# Nanobody substitutions against a phage helix-turn-helix protein

The target was a helix-turn-helix DNA binding domain protein from Caudoviricetes, the tailed phages. Its site was a mostly helical surface with exposed aromatic side chains and patches of both charges.

Target sequence: MLNLESQQGRKDPQMNTKTISRRELVKSIAATLEIAQWDAASRVTFCSEELELDGTAYTENEAAEIERCIAADLRAGK

Starting nanobody (VHH) sequence: QLQLVESGGGLVQPGGSLRLSCEASGFTSTIGLAGWYRQAPGKQRELVAFIFKDGEADYADSVKGRFTISRDNAKNTVYLQMNSLRPEDTAIYYCAAQDRGRGGAYVYWGKGTPVTVSS

A model of the two together, with the target as the first chain:
């Protein structure tokens, strides 16, 4: 039988997942919280370092972890 | 004392270039997020550019392609290379830096360095 599907190339074991760039996460947080982009970038920076998340992009789960860290900071008056 | 000290401002003709520097002193570790703001007479202060500790940067639309922010973490110094300057770039330029050890709300500001772009 012919392979009629669009062929997914085989990749190394590291699969592509949904990736949310740090830049886009910052913009989303700034818009959601109605704060300046600097403030959002500062909060993302602190929380990503606390969570030991590397790099300039995140999975959806990682972005959610960062958002929860920011929310906890805000609830603590930080 | 924790200080940010800007330098490099001055008077320049349209189309010219300036390089601003912001040296951080008294910080016990590499500064985190850093950036440049500017405030022109009669206007609100606006963000010009910021740079993450790893060197990734973002820019206001009005300066993209003309300005470049960079940093030297060994010197705890942040730079703003300003090319193709226009009269509307005239402002006092302020350095800002996040104190990594104090959470996201703690930001230090420099005193500002004036930039005038005029004939």
């Amino acid at each position: 039988m012919l392979n009629l599907e669009s062929q997914q190339g085989r990749k190394d074991p590291q699969m592509n997942t949904k990736t949310i760039s740090r830049r886009e996460l910052v913009k989303s947080i700034a818009a959601t919280l109605e704060i300046a982009q600097w403030d959002a970038a500062s909060r993302v920076t602190f929380c990503s370092e606390e969570l030991e998340l590397d790099g300039t992009a995140y999975t959806e789960n990682e972005a959610a972890e960062i958002e929860r860290c920011i929310a906890a900071d805000l609830r603590a008056g930080k | 004392q924790l200080q940010l000290v800007e330098s490099g401002g001055g008077l320049v003709q349209p189309g010219g270039s300036l390089r601003l520097s912001c040296e951080a002193s008294g910080f016990t570790s590499t500064i985190g997020l850093a950036g440049w703001y500017r405030q022109a007479p009669g206007k609100q202060r606006e963000l010009v550019a910021f740079i993450f500790k790893d060197g990734e940067a973002d820019y206001a639309d009005s300066v993209k392609g003309r300005f470049t922010i960079s940093r030297d973490n060994a010197k705890n110094t942040v730079y703003l290379q300003m090319n193709s300057l226009r009269p509307e770039d005239t402002a006092i330029y302020y350095c800002a830096a996040q104190d990594r050890g104090r959470g996201g709300a703690y930001v230090y500001w420099g005193k500002g360095t004036p930039v005038t772009v005029s004939s």

Numbering runs sequentially along each chain and follows no antibody scheme. In the starting design, framework and CDR residues surrounded the target's Trp38, acidic CDR2 residues paired with its Arg22 and Arg23, and CDR3 reached its Ser42 and Glu49.

All structures and outcomes here were computed, and none was confirmed by experiment. Each mutant was made from, and compared with, the incumbent, meaning the best design up to that point.

## A105I

The modelled interface improved with A105I in CDR3, and this mutant became the incumbent. Ala105 had only grazed the target's Arg43 and Lys78, whereas isoleucine rested against Ser42, Arg43 and Phe46. The added nonpolar surface probably outweighed the loss of a hydrogen bond from binder Gln98 to the backbone of target Ser42.

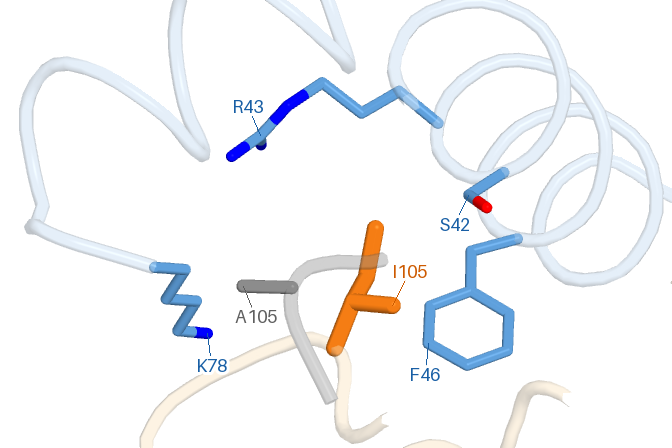
A105I, with the old side chain in gray, the new one in orange, and target Ser42, Arg43, Phe46 and Lys78 in blue. Dashes in these pictures mark polar contacts in a single prediction; some don't hold up in repeat predictions, and the text doesn't count them.

## F50S

With F50S in CDR2, the modelled interface deteriorated sharply, and the incumbent stayed. Phe50 had lain against the target's Trp38 and Ala41, but the mutant could not be placed reliably on the target. A small polar serine presumably could not replace the ring's hydrophobic surface.

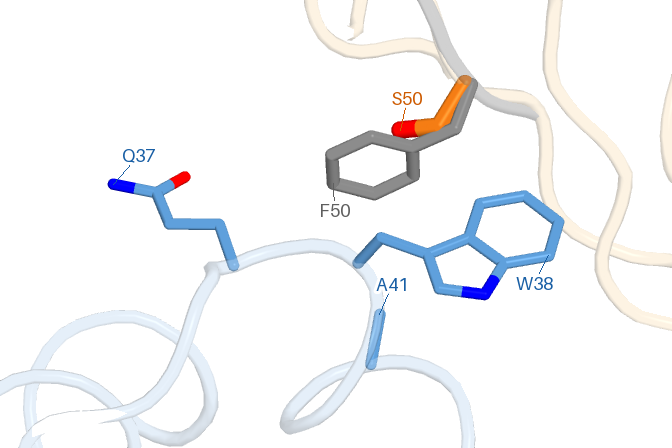
F50S laid onto the earlier design's pose, with target Gln37, Trp38 and Ala41.

## A34M/D99L

Pairing A34M in CDR1 with D99L in CDR3 made the modelled interface deteriorate, so neither was kept. Position 34 stayed at the fringe of target Trp38, and Leu99 brushed target Phe46 where aspartate had had no consistent partner. Binder Gln98 gained packing against Trp38. These contacts did not explain the decline.

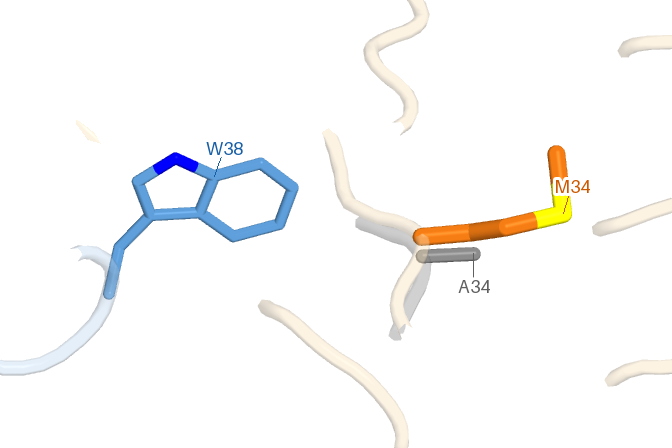
A34M beside target Trp38.

## F50V/D54Q

The CDR2 substitutions F50V/D54Q caused a large deterioration of the modelled interface and were discarded. Phe50 had covered target Trp38 and Ala41, and binder Asp54 had formed a salt bridge with target Arg22. No dependable pose emerged for the mutant. Valine is hydrophobic but much smaller than phenylalanine, and glutamine lacks aspartate's charge, so either could have contributed.

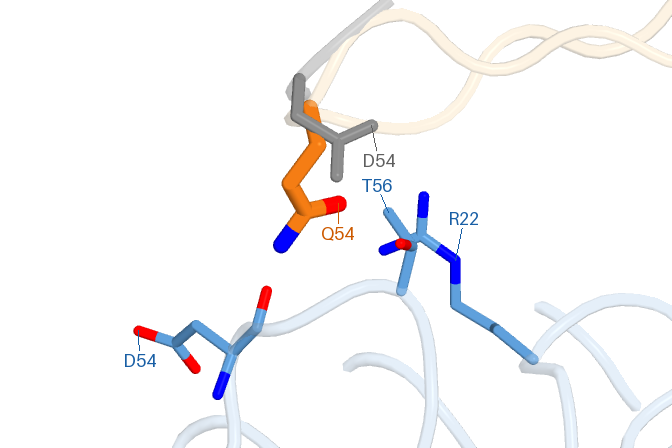
The binder's D54Q laid onto the earlier design's pose, with the target's Arg22, Thr56 and its own Asp54.

## L33W/R100S

When L33W in CDR1 was combined with R100S in CDR3, the modelled interface deteriorated severely, and the incumbent held. Leu33 had fitted against target Trp38, Ala41 and Ser42, while Arg100 had leaned on target Phe46. The mutant's placement was too uncertain to read contacts from. Tryptophan may have crowded the helix, or serine may have left Phe46 uncovered.

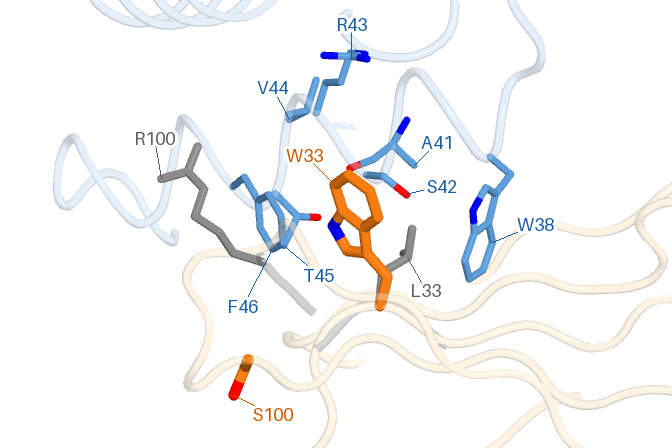
L33W/R100S laid onto the earlier design's pose, with target Trp38 and the stretch from Ala41 to Phe46.

## Q98A

With Q98A in CDR3, the modelled interface improved greatly, giving a new incumbent that also carried A105I. Gln98 had touched and hydrogen-bonded to target Ser42. Alanine instead packed against target Trp38 and Phe46, and binder Arg100 gained a hydrogen bond to the Phe46 backbone. A likely reading is that removing a long polar side chain let the loop settle against the aromatic rings, which was worth more than the original hydrogen bond.

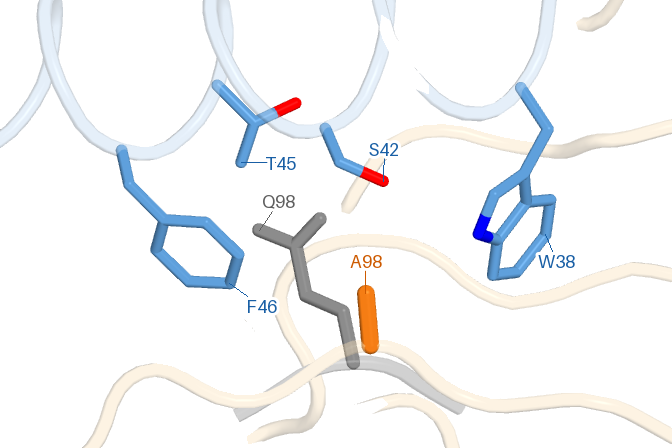
Q98A among target Trp38, Ser42, Thr45 and Phe46.

## A98I/R100L

The CDR3 pair A98I/R100L made the modelled interface deteriorate steeply and was dropped. Ile98 still met target Trp38 but traded Phe46 for Ser42 and Thr45. Leu100 lay against target Phe46 and Glu49, without arginine's hydrogen bond to the Phe46 backbone or its salt bridge to Glu50. Binder Val107 also came off Trp38. Extra bulk at 98 and lost polar contacts at 100 were both plausible causes.

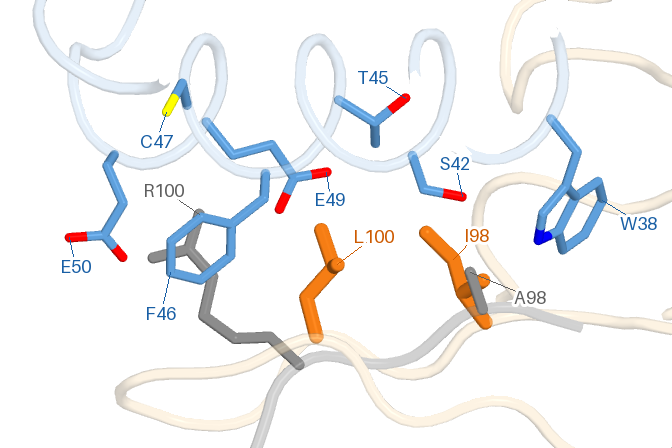
A98I/R100L with target residues including Trp38, Ser42, Thr45, Phe46, Glu49 and Glu50.

## G35A/D54E

A large deterioration of the modelled interface followed G35A in CDR1 with D54E in CDR2, and neither was carried forward. Ala35 pressed on target Trp38, which glycine had hardly reached. Glu54 kept the salt bridge to target Arg22 and added contact with Thr56, and binder Phe50 picked up target Gln37.

However, binder Lys53 lost its salt bridge to target Glu49, and binder Glu56 lost both its bridge to target Arg23 and its packing against Thr56. Each substitution added just one carbon, but either may have nudged neighbouring charge pairs out of alignment.

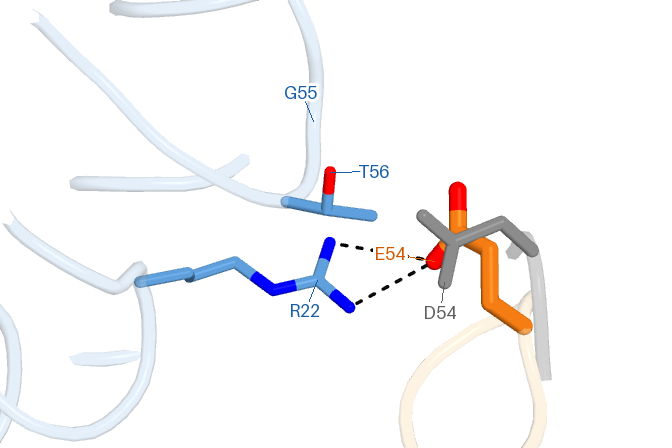
D54E near target Arg22, Gly55 and Thr56.

## K53R/G104Q

With K53R in CDR2 and G104Q in CDR3, the modelled interface deteriorated greatly, leaving the incumbent in place. Arg53 paired with target Glu49 as lysine had. Gln104 skimmed target Gly77 and Lys78, much as glycine had skimmed Lys78. Such similar contacts offered no explanation for the loss.

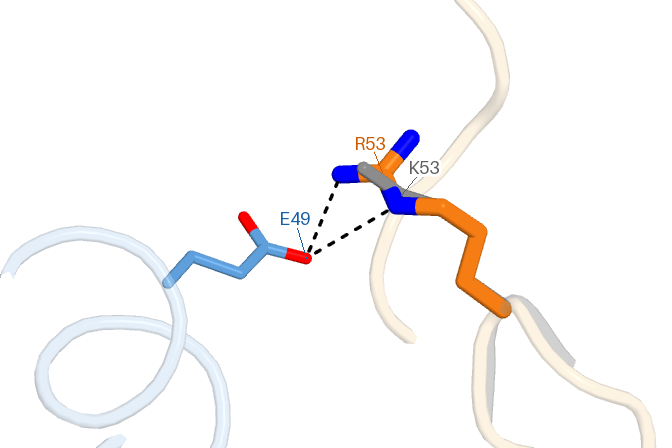
K53R beside target Glu49.

## D99Q/V107D

The CDR3 pair D99Q/V107D improved the modelled interface and joined A105I and Q98A in the incumbent. Position 99 remained marginal to target Phe46. At 107, valine's packing against target Trp38 gave way to a hydrogen bond, which a carboxylate can accept from the indole NH.

There were apparent costs. Asp107 sat near the like-charged target Asp39, and binder Lys64 came near target Lys27. Binder Phe52 lost contact with target Ala41, Ala98 with target Phe46, and Asp58 lost its salt bridge to target Arg23. The new hydrogen bond may have compensated, but neither substitution was tested alone.

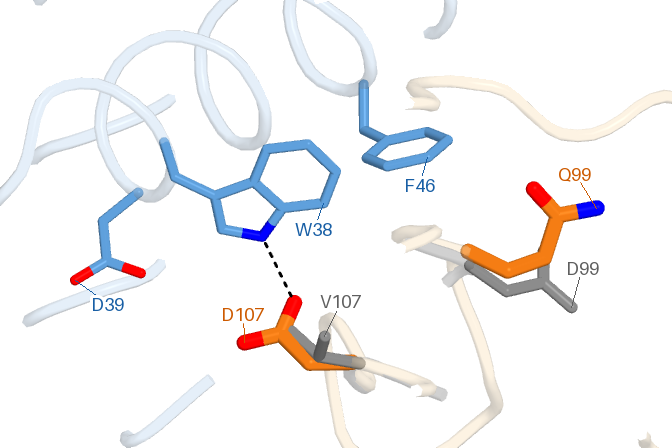
D99Q/V107D with target Trp38, Asp39 and Phe46.

## D54S

The modelled interface deteriorated with D54S in CDR2, so aspartate was retained. Its salt bridge to target Arg22 disappeared, and serine made only glancing contact with Arg22 and Thr56. Binder Phe52 regained target Ala41, while binder Arg100 lost its hydrogen bond to the backbone of target Phe46. The missing charge pair was the simplest explanation.

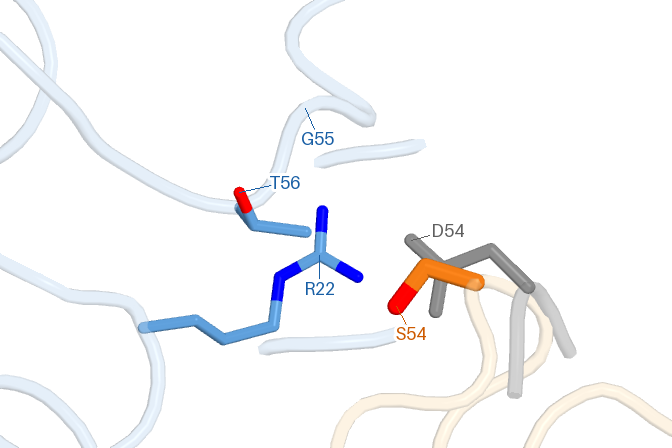
D54S near target Arg22, Gly55 and Thr56.

## E56D

E56D in CDR2 left the modelled interface essentially unchanged and was not adopted. Aspartate preserved the salt bridges to target Arg22 and Arg23 and the packing against Arg23 and Thr56, giving up only packing against Arg22. Charge seemed to matter more than length here.

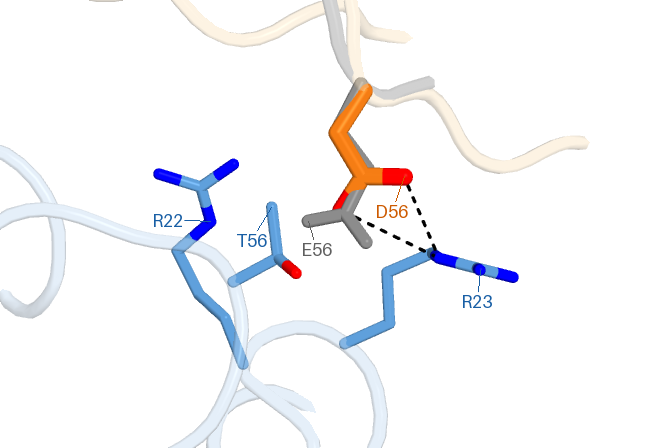
E56D with target Arg22, Arg23 and Thr56.

## G104D

With G104D in CDR3, the modelled interface held steady, and the incumbent stayed. Like glycine, aspartate scarcely reached target Lys78. The opposite charges formed no salt bridge, which probably explained the lack of benefit.

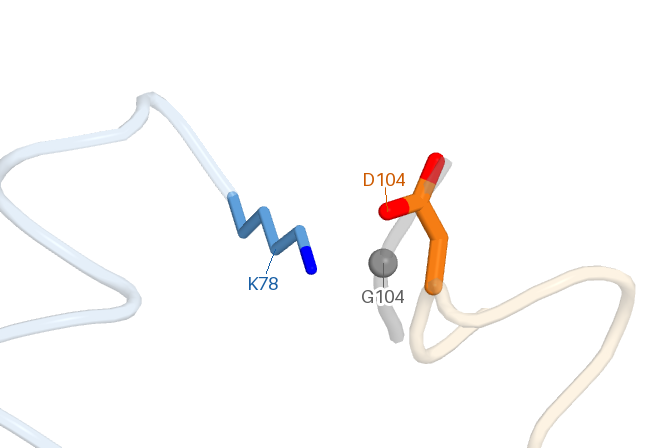
G104D near target Lys78.

## G103A

The neighbouring substitution G103A made no appreciable difference to the modelled interface and was set aside. Both glycine and alanine only brushed Gly77 and Lys78 at the target's C-terminus, so the added methyl apparently had little to engage.

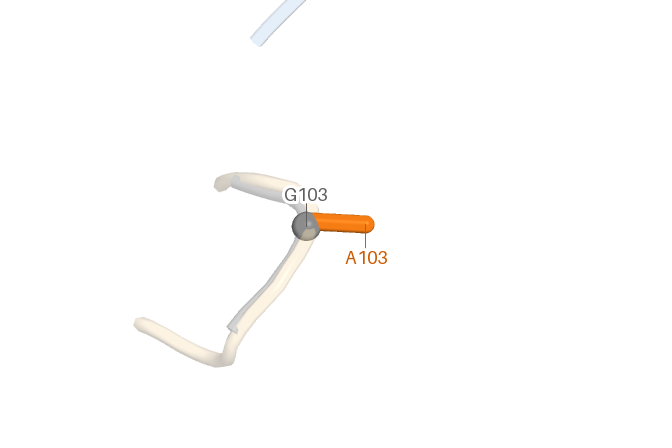
G103A, with no target residue close enough to be drawn.

## F52L

After F52L in CDR2, the modelled interface deteriorated sharply, and phenylalanine was kept. Leucine still lay against target Arg22, but the surrounding contacts shifted. Binder Glu56 and Asp58 both stopped packing against target Arg23, and Asp58 switched its salt bridge from target Lys27 to Arg23. A flat aromatic ring suits an arginine's guanidinium group, and it may also have supported the arrangement of this charged patch.

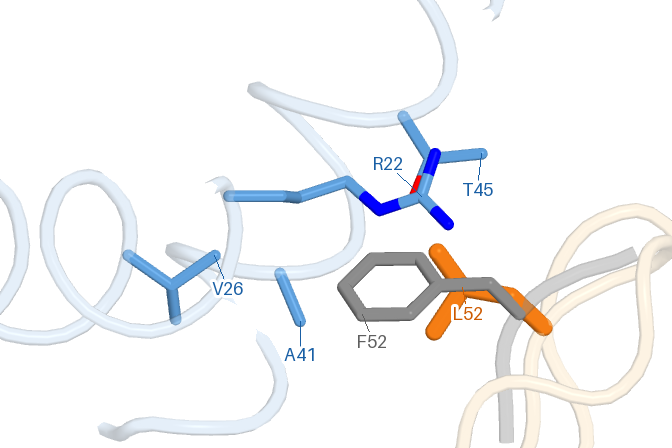
F52L with target Arg22, Val26, Ala41 and Thr45.

## G104R

The modelled interface was about the same with G104R in CDR3, so the incumbent stood. Where glycine had grazed target Lys78, arginine hydrogen-bonded to the backbone of Gly77. Meanwhile, binder Arg100 lost its hydrogen bond to the backbone of target Phe46, and the gain and loss may have cancelled.

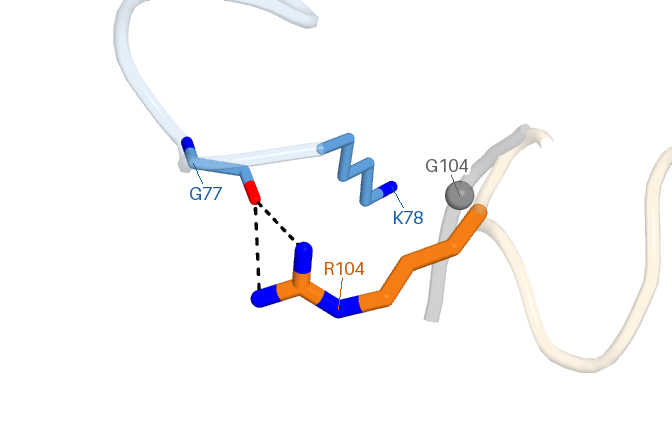
G104R near target Gly77 and Lys78.

## The best design and what this target wants

The best design carried Q98A/D99Q/A105I/V107D, all in CDR3. Its interface was predicted with confidence and was greatly improved over the start.

Final sequence: QLQLVESGGGLVQPGGSLRLSCEASGFTSTIGLAGWYRQAPGKQRELVAFIFKDGEADYADSVKGRFTISRDNAKNTVYLQMNSLRPEDTAIYYCAAAQRGRGGIYDYWGKGTPVTVSS

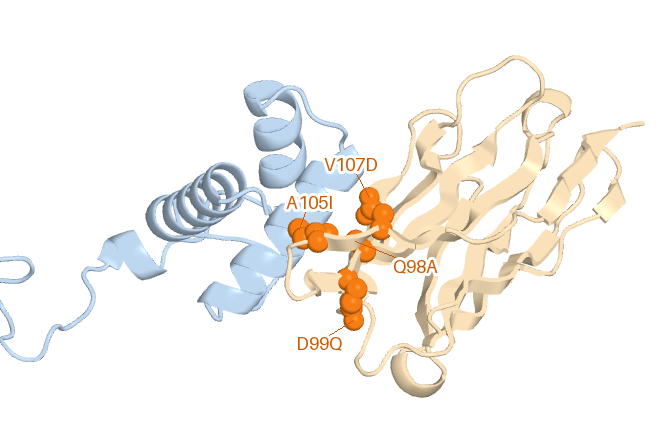
The whole final complex, with the target in pale blue, the binder in pale orange, and side chains that differ from the start as orange spheres.

The predictions favored a close, mostly hydrophobic enclosure for target Trp38, built from binder Leu33, Tyr37, Leu47, Phe50, Ala96 and Ala98. Single substitutions supported an aromatic ring at 50, a small side chain at 98, and a larger hydrophobe at 105 against target Ser42, Arg43 and Phe46. Asp107, hydrogen-bonded to Trp38, was favored in combination with Gln99.

Around that core, the predictions favored complementary charges. Binder Asp54, Glu56 and Asp58 faced the target's Arg22, Arg23 and Lys27, with aromatic Phe52 against Arg22 and either acid acceptable at 56. Binder Lys53 and Arg100 served the acidic patch at target Glu49 and Glu50. Single substitutions at binder positions 103 and 104 offered nothing.

The changes to avoid, on these predictions, were removing the binder's ring at 50 or 52 and removing its charge at 54. Larger residues at 33, 34, 35, 54 or 98, and replacements for Lys53 or Arg100, also looked risky, although that evidence came only from paired substitutions.